# Fitting a nanobody to an AsnC/Lrp ligand-binding domain

This site on a bacterial AsnC/Lrp transcription regulator ligand-binding domain poses a mixed chemical problem. A helical face sets nonpolar surface among flexible lysine and arginine side chains, while a neighbouring strand offers backbone hydrogen bonds. A binder, here a nanobody (VHH), has to cover the nonpolar parts without leaving charged or polar groups buried and unpartnered.

Target sequence: MIGLILLRLEAGKEEAVLAKIKDIKGVNKVQAVFGRWDLVATVEAQDLNALTSLVIKNIRAIDGVSATETLVSTAL

Starting nanobody: QLQLVESGGGLVQAGGSLRLSCTASGSTYDMGWFRQGPGKEREFVAYILYSDGSKYYADSVKGRFTISRDNAKNTLYLQMNSLKSEDTAVYYCAAEDAGDYGLMVWGKGTRVTVSS

Predicted complex (target, then binder):
Amino acid sequence: MIGLILLRLEAGKEEAVLAKIKDIKGVNKVQAVFGRWDLVATVEAQDLNALTSLVIKNIRAIDGVSATETLVSTAL
Amino acid sequence: QLQLVESGGGLVQAGGSLRLSCTASGSTYDMGWFRQGPGKEREFVAYILYSDGSKYYADSVKGRFTISRDNAKNTLYLQMNSLKSEDTAVYYCAAEDAGDYGLMVWGKGTRVTVSS
């Protein structure tokens, strides 16, 4: 499944956080954006539990990540 | 602003047990424990989801540590059994602030030292 992880970063830590996000297994793409969020990471995981575990264990642990939100695709 | 206060840290012999507590000053969604050992980066320990109470553990603590929360007391717990020297760290409580979407708030930490 594909998830979009929205990240807000602490000022001055953008480069360090980006480097760590790019090294996470399952992260396919990371894009800088304008607005209330700083990065959007595209993540491939086997299921919702795997995606949730990746966000908790690998992303939220990173020094410099102040907020996250997980978006998953749905059928319309 | 949401505040988190950890307690229960201390010095303990290997094989011993400790129970950490974290009291939140306001409403929280997800909550968890992270730790930072000497000269190491902060790492995930345990997490509990608000939505369904699902619990997640780092492989290194699975079977030894138990996360729980008491909503009436607004308190998160970490029961740590069979402690090893590798568990020596500052343990941080983290919570998602219910009043500010997605925002992670961190406590100041409580120190756990496991001696041989």

Numbering is sequential along each chain and follows no antibody scheme. All structures and binding effects are computed, and none has been tested by experiment.

At the start, binder F44, Y47, L49 and Y56 cover the target helix from T52 to K57, and Y47 hydrogen-bonds to target R60. Binder F34 and R42 meet target A61, and binder E41 forms a salt bridge with target K20. In the nanobody's CDR3 loop, G102 and M104 pair backbone to backbone with target T68 and S66. Each round is compared with the parent sequence, meaning the best design up to that point.

## Round 1: Y50R/L103Y

Set side by side, Y50R/L103Y and the parent sequence are predicted to bind about the same. Binder position 50 has no lasting target contact as either residue, while Y103 rests against target S66 and A67, which leucine only grazes. Salt bridges also appear from binder E96 to target R60 and from binder D100 to target R36. These additions bring no net benefit, and neither swap is kept.

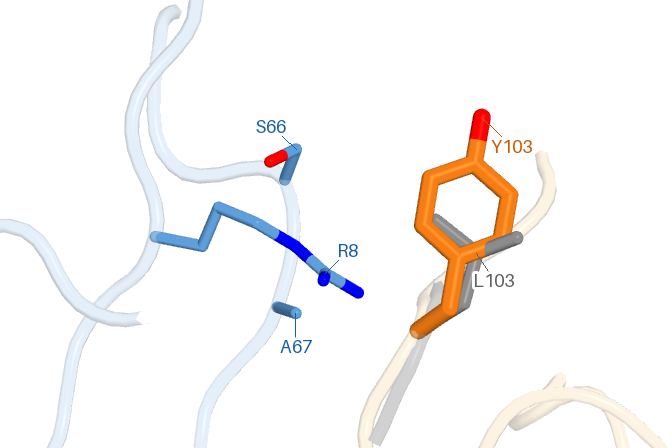
L103Y beside target R8, S66 and A67, with the old side chain gray, the new one orange and target residues blue. Here and below, any dashes link polar atoms that lie close in one sampled model; the text counts only contacts that most of the models share.

## Round 2: M104W

With M104W, predicted binding goes up. Like methionine, tryptophan lies against target R60 and keeps the backbone pairing with target S66, but its indole NH can also donate a hydrogen bond, and one forms to the R60 backbone. Binder E96 gains a salt bridge to R60, while binder Y56 slips off target S53. A broad ring with its own donor plausibly suits this spot, and W104 joins the parent sequence.

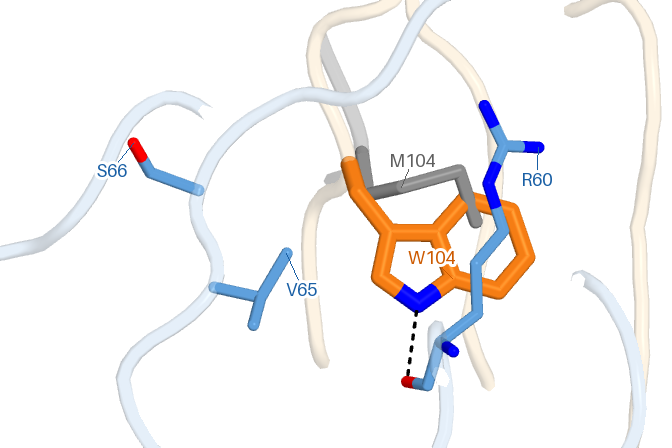
M104W with target R60, V65 and S66.

## Round 3: W104K

Versus the parent sequence, W104K is predicted to bind far worse. The variant cannot be placed reliably on the target, so its contacts are unknown. Lysine removes the ring that lies on target R60 and brings a positive charge near that arginine, and either could hurt. Tryptophan stays.

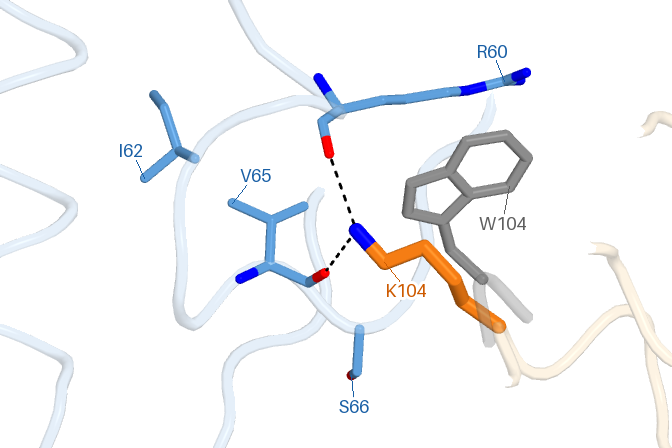
W104K with target R60, I62, V65 and S66.

## Round 4: D30Y

Compared with the parent sequence, the D30Y variant is expected to bind much more weakly. Binder D30 forms a salt bridge with target R60 in the parent, and the tyrosine variant has no dependable binding geometry. The bulky ring may matter as much as the lost charge, but this swap cannot separate them. D30 is retained.

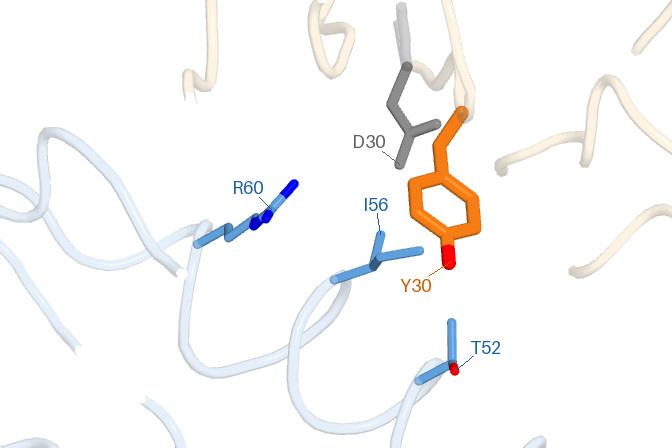
D30Y with target T52, I56 and R60.

## Round 5: G102T

Modelled binding rises with G102T. Glycine offers only its backbone bond to target T68; threonine keeps that and adds side-chain contact with target W37 and E69. Elsewhere, binder E96 settles against target R60, binder D30 loses its salt bridge to R60, and binder R42 loses its bond to the target A61 backbone. The gain may come from added packing or a stiffer loop, and the D30 bridge appears dispensable. T102 is carried forward.

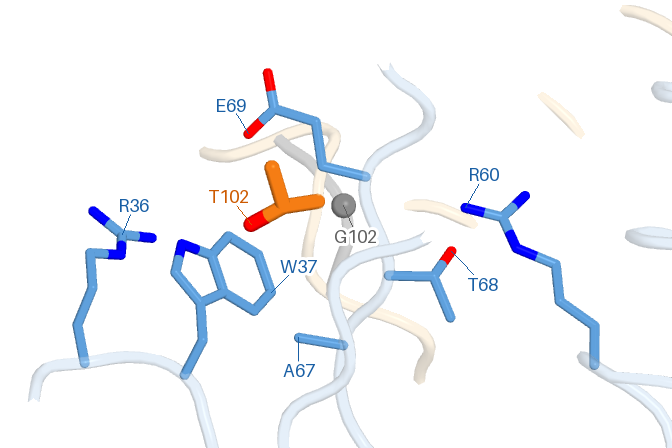
G102T with target residues including W37, T68 and E69.

## Round 6: Y101D/L103E

Against the parent sequence, Y101D/L103E binds better in the prediction. Binder Y101 hydrogen-bonds to target E69, whereas D101 only skims target R8, R36 and A67. Position 103 stays marginal, with glutamate just reaching target S66. Binder T102 loses its hold on target W37, T68 and E69, but binder R42 regains the target A61 backbone, and binder Y56 bonds to target N49 and returns to S53.

Contact thus shifts from the strand toward the helix. Extra negative charge may suit this arginine-rich surface, although neither acid forms a salt bridge and neither can be credited alone. Both swaps enter the parent sequence.

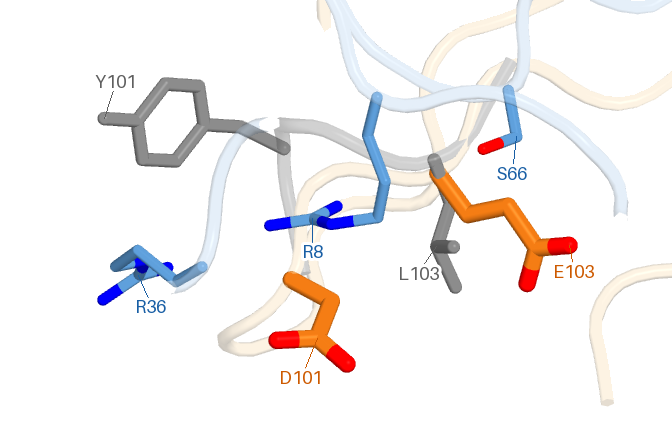
Y101D/L103E with target R8, R36 and S66, the old binder laid onto the new pose.

## Round 7: E96Y

The E96Y variant is predicted to be a much weaker binder than the parent sequence. Binder E96 pairs with the positive side chain of target R60, while the variant yields no trustworthy complex. Tyrosine is neutral and larger, so it probably matches this spot in neither charge nor shape. The swap is dropped.

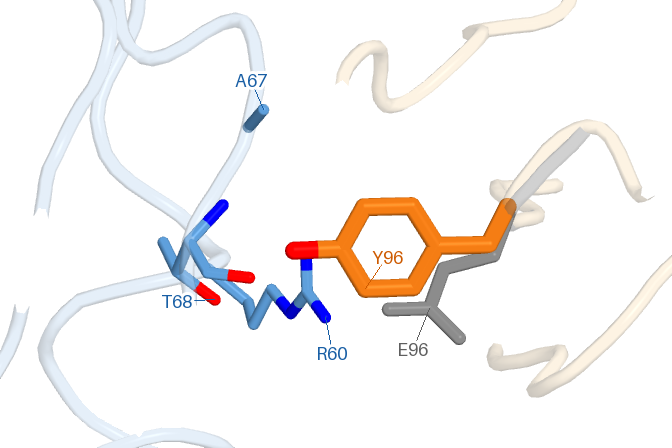
E96Y laid onto the earlier design's pose, with target R60, A67 and T68.

## Round 8: E96D

With E96D, computed binding falls steeply. Aspartate keeps the charge that glutamate presents to target R60, yet no convincing arrangement of the two proteins emerges. Charge alone seems insufficient, and glutamate's extra methylene may allow a better approach to the arginine. E96 remains.

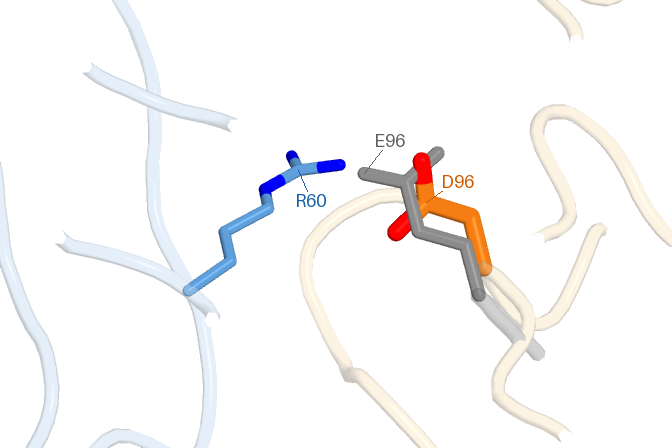
E96D with target R60.

## Round 9: W104M

Versus the parent sequence, W104M is expected to bind far worse. Methionine still lies on target R60 and pairs with the target S66 backbone, but the hydrogen bond to the R60 backbone disappears. A new salt bridge from binder E103 to target R8 does not compensate. The reversal agrees with round 2, and W104 is kept.

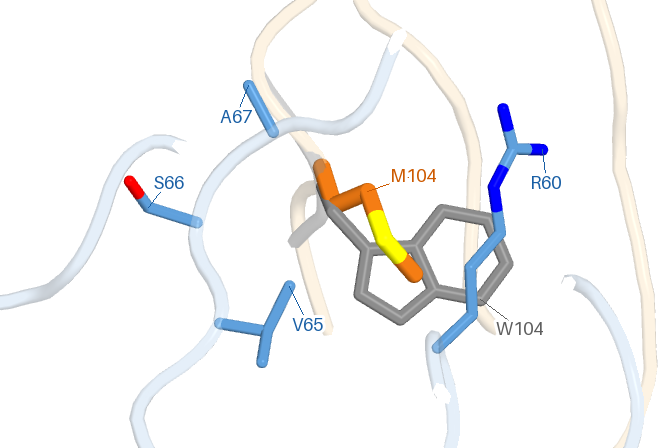
W104M with target R60, V65, S66 and A67.

## Round 10: W104Q

Next to the parent sequence, the W104Q variant has much weaker predicted binding. Glutamine preserves the hydrogen bonds to the backbones of target R60 and S66 but gives up the packing against R60. Binder D101 gains a salt bridge to target R36, and binder E103 closes on target S66, without rescuing it. Read with W104M, this suggests that the position needs packing and a donor together. The parent is unchanged.

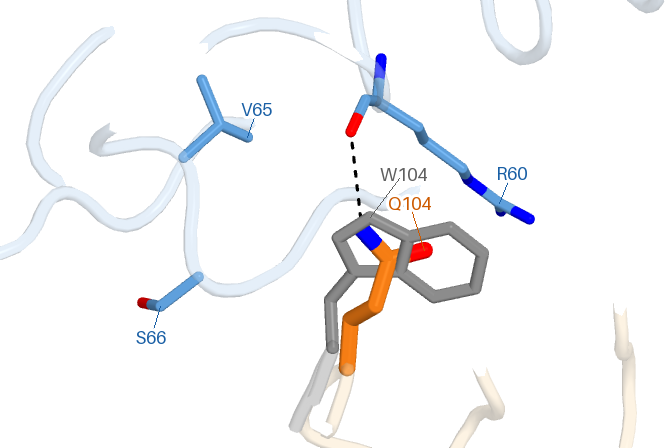
W104Q with target R60, V65 and S66.

## Round 11: E96D/W104M

Predicted binding drops sharply with E96D/W104M. Binder D96 does form the salt bridge to target R60 here, so aspartate is able to reach it. Binder M104 keeps the R60 packing and the pairing with target S66 but lacks the bond to the R60 backbone. Each swap is costly alone, neither repairs the other, and the pair is set aside.

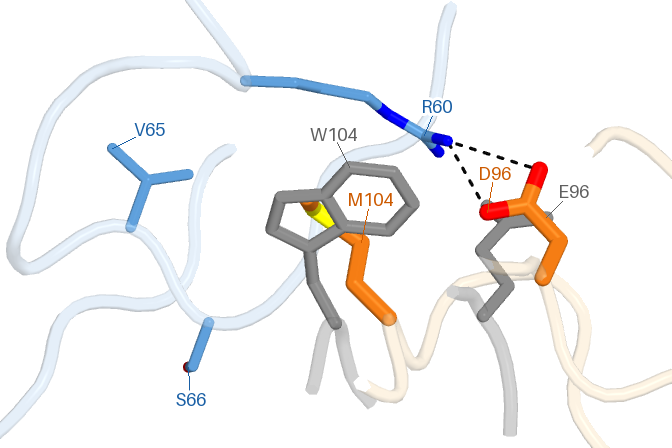
E96D/W104M with target R60, V65 and S66.

## Round 12: L49A/E96R

Relative to the parent sequence, L49A/E96R is modelled to bind far worse. In the parent, binder L49 leans on target T52 and binder E96 pairs with target R60; the variant's placement is too uncertain to read. Setting arginine against arginine is a plausible cause, but trimming the leucine may contribute too. Neither swap is adopted.

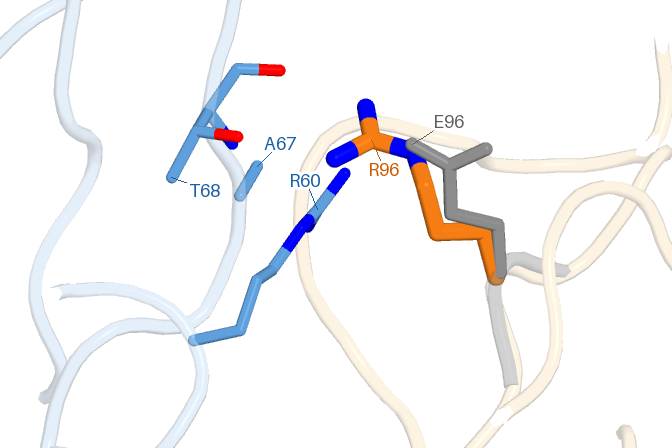
E96R laid onto the earlier design's pose, with target R60, A67 and T68.

## Round 13: Y47L

The Y47L variant is computed to bind much more weakly than the parent sequence. Binder Y47 spans target I56 and R60, a helical turn apart, and with leucine no reliable complex is found. Leucine is hydrophobic but may lack the reach and flat face needed to cover these residues. Y47 stays.

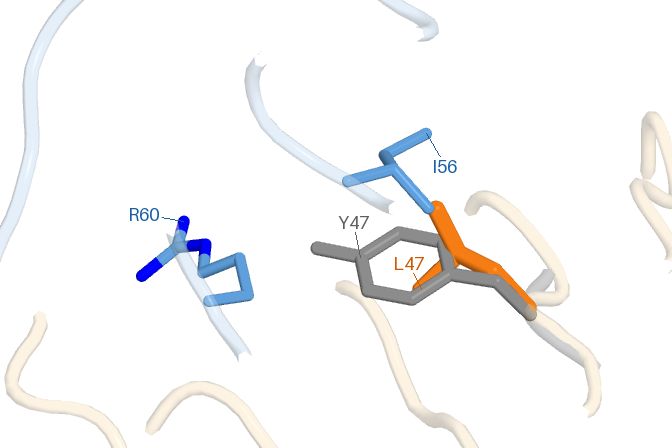
Y47L laid onto the earlier design's pose, with target I56 and R60.

## Round 14: E103A

With E103A, predicted binding stays roughly level. Glutamate only brushes target S66, and alanine makes similarly faint contact with target R8 and S66. The charge at binder position 103 therefore seems to contribute little in this background. With no clear gain, the parent keeps E103.

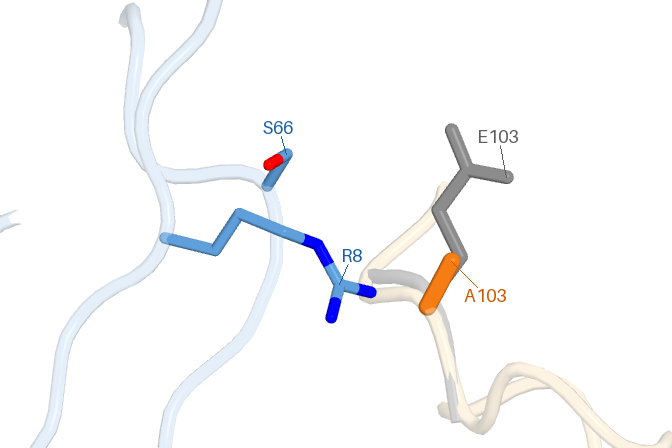
E103A with target R8 and S66.

## Round 15: Y47I

Versus the parent sequence, Y47I is predicted to bind far worse. The ring that covers target I56 and R60 is gone, and the variant has no well-defined position on the target. Isoleucine branches close to the backbone and, like leucine, probably cannot reproduce that broad surface. The swap is discarded.

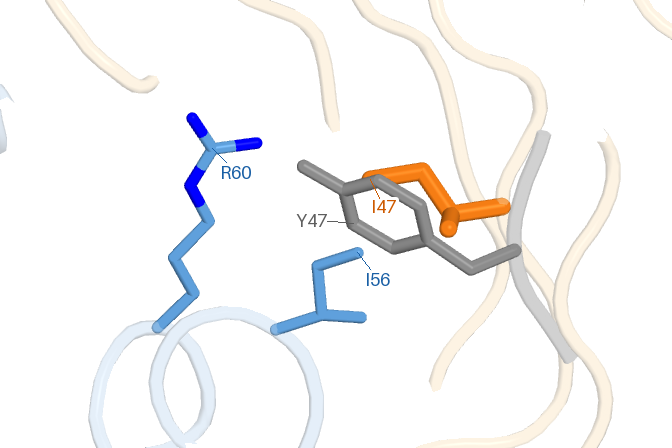
Y47I with target I56 and R60.

## Round 16: D101S/W104L

Compared with the parent sequence, D101S/W104L is expected to bind much more weakly. Binder position 101 goes from glancing contacts to a hydrogen bond between its backbone and target R36. Binder L104 retains the packing on target R60 and the pairing with target S66, but its side chain cannot donate to the R60 backbone. The resemblance to W104M makes leucine the likelier cause, though the swaps are not tested separately. Neither is kept.

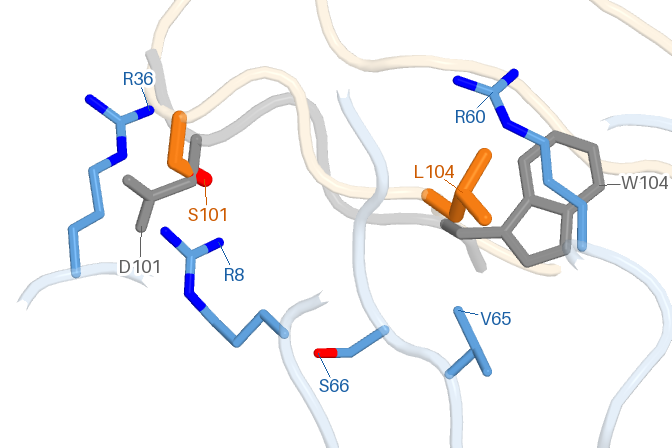
D101S/W104L with target R8, R36, R60, V65 and S66.

## Round 17: Y47M

Modelled binding goes down a long way with Y47M. No credible complex shows whether methionine can take over tyrosine's contacts with target I56 and R60. Since a flexible, unbranched chain also fares poorly, branching alone is unlikely to explain the leucine and isoleucine results. The ring, its hydroxyl or both may be needed, and Y47 is retained.

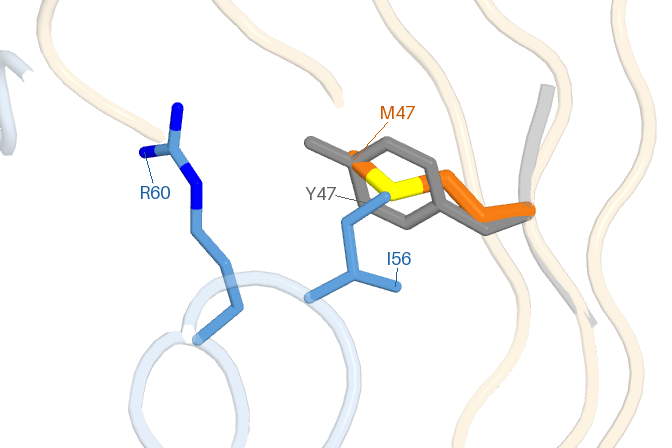
Y47M laid onto the earlier design's pose, with target I56 and R60.

## Round 18: K55I

Against the parent sequence, K55I is predicted to bind about equally well. Neither lysine nor isoleucine at binder position 55 makes persistent contact with the target, which probably explains why so large a chemical change matters so little. The parent keeps K55.

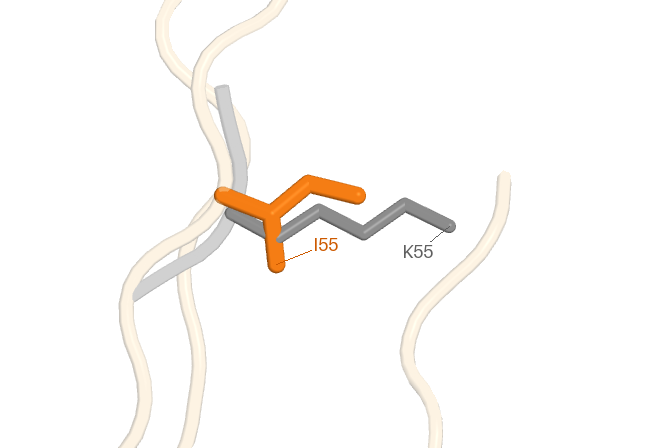
K55I, with no target residue close enough to be drawn.

## Round 19: W104S

The W104S variant has far weaker predicted binding than the parent sequence. Serine retains the backbone pairing with target S66 but neither covers target R60 nor bonds to its backbone. Binder E96 also loses its salt bridge to R60, while binder E103 gains one to target R8. A large residue at 104 may help hold R60 where E96 can meet it. The swap is not taken.

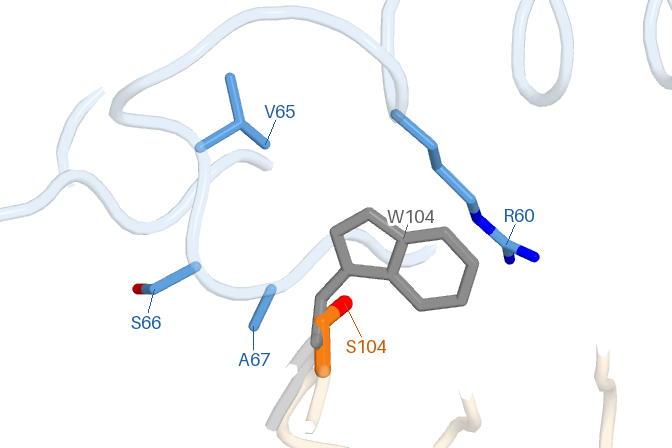
W104S with target R60, V65, S66 and A67.

## The resulting design: Y101D/G102T/L103E/M104W

The best design overall carries the swaps from rounds 2, 5 and 6. It is predicted to bind far better than the starting nanobody, with moderate confidence in the modelled interface.

Final nanobody: QLQLVESGGGLVQAGGSLRLSCTASGSTYDMGWFRQGPGKEREFVAYILYSDGSKYYADSVKGRFTISRDNAKNTLYLQMNSLKSEDTAVYYCAAEDAGDDTEWVWGKGTRVTVSS

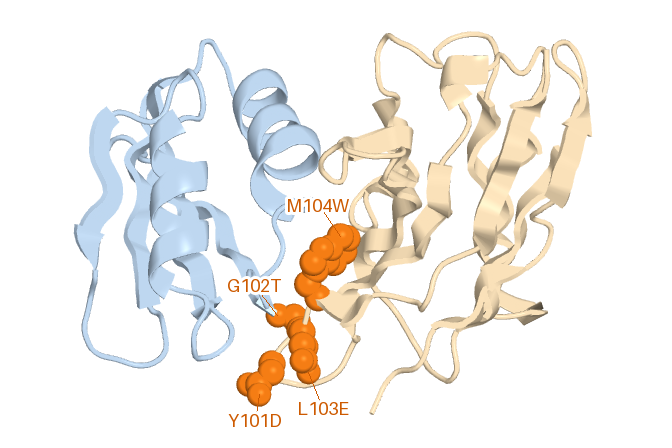
The whole final complex, with the target pale blue, the binder pale orange and the side chains that differ from the start as orange spheres.

## What this target wants from a binder

The predictions favor a binder that surrounds target R60. Tryptophan at binder 104 covers the arginine and bonds to its backbone while pairing with the target strand at S66. Glutamate at binder 96 supplies the countercharge, and tyrosine at binder 47 lies across target I56 and R60.

Around this core, binder F34, F44, L49, Y56 and W106 lay aromatic or aliphatic surface along the target from T52 to A61. Binder E41, R42 and Y56 add polar links to target K20, A61 and N49, respectively. None of these supporting positions is varied alone, so their preferences are less certain. Threonine at binder 102 and the acidic pair at 101 and 103 are favored where introduced, although 103 also accepts alanine.

The predictions argue against smaller side chains at binder 104, aliphatic replacements at 47, tyrosine at 30, and replacing E96, even with aspartate. Extra salt bridges to target R8 or R36 are not expected to make up for a poorer fit around R60.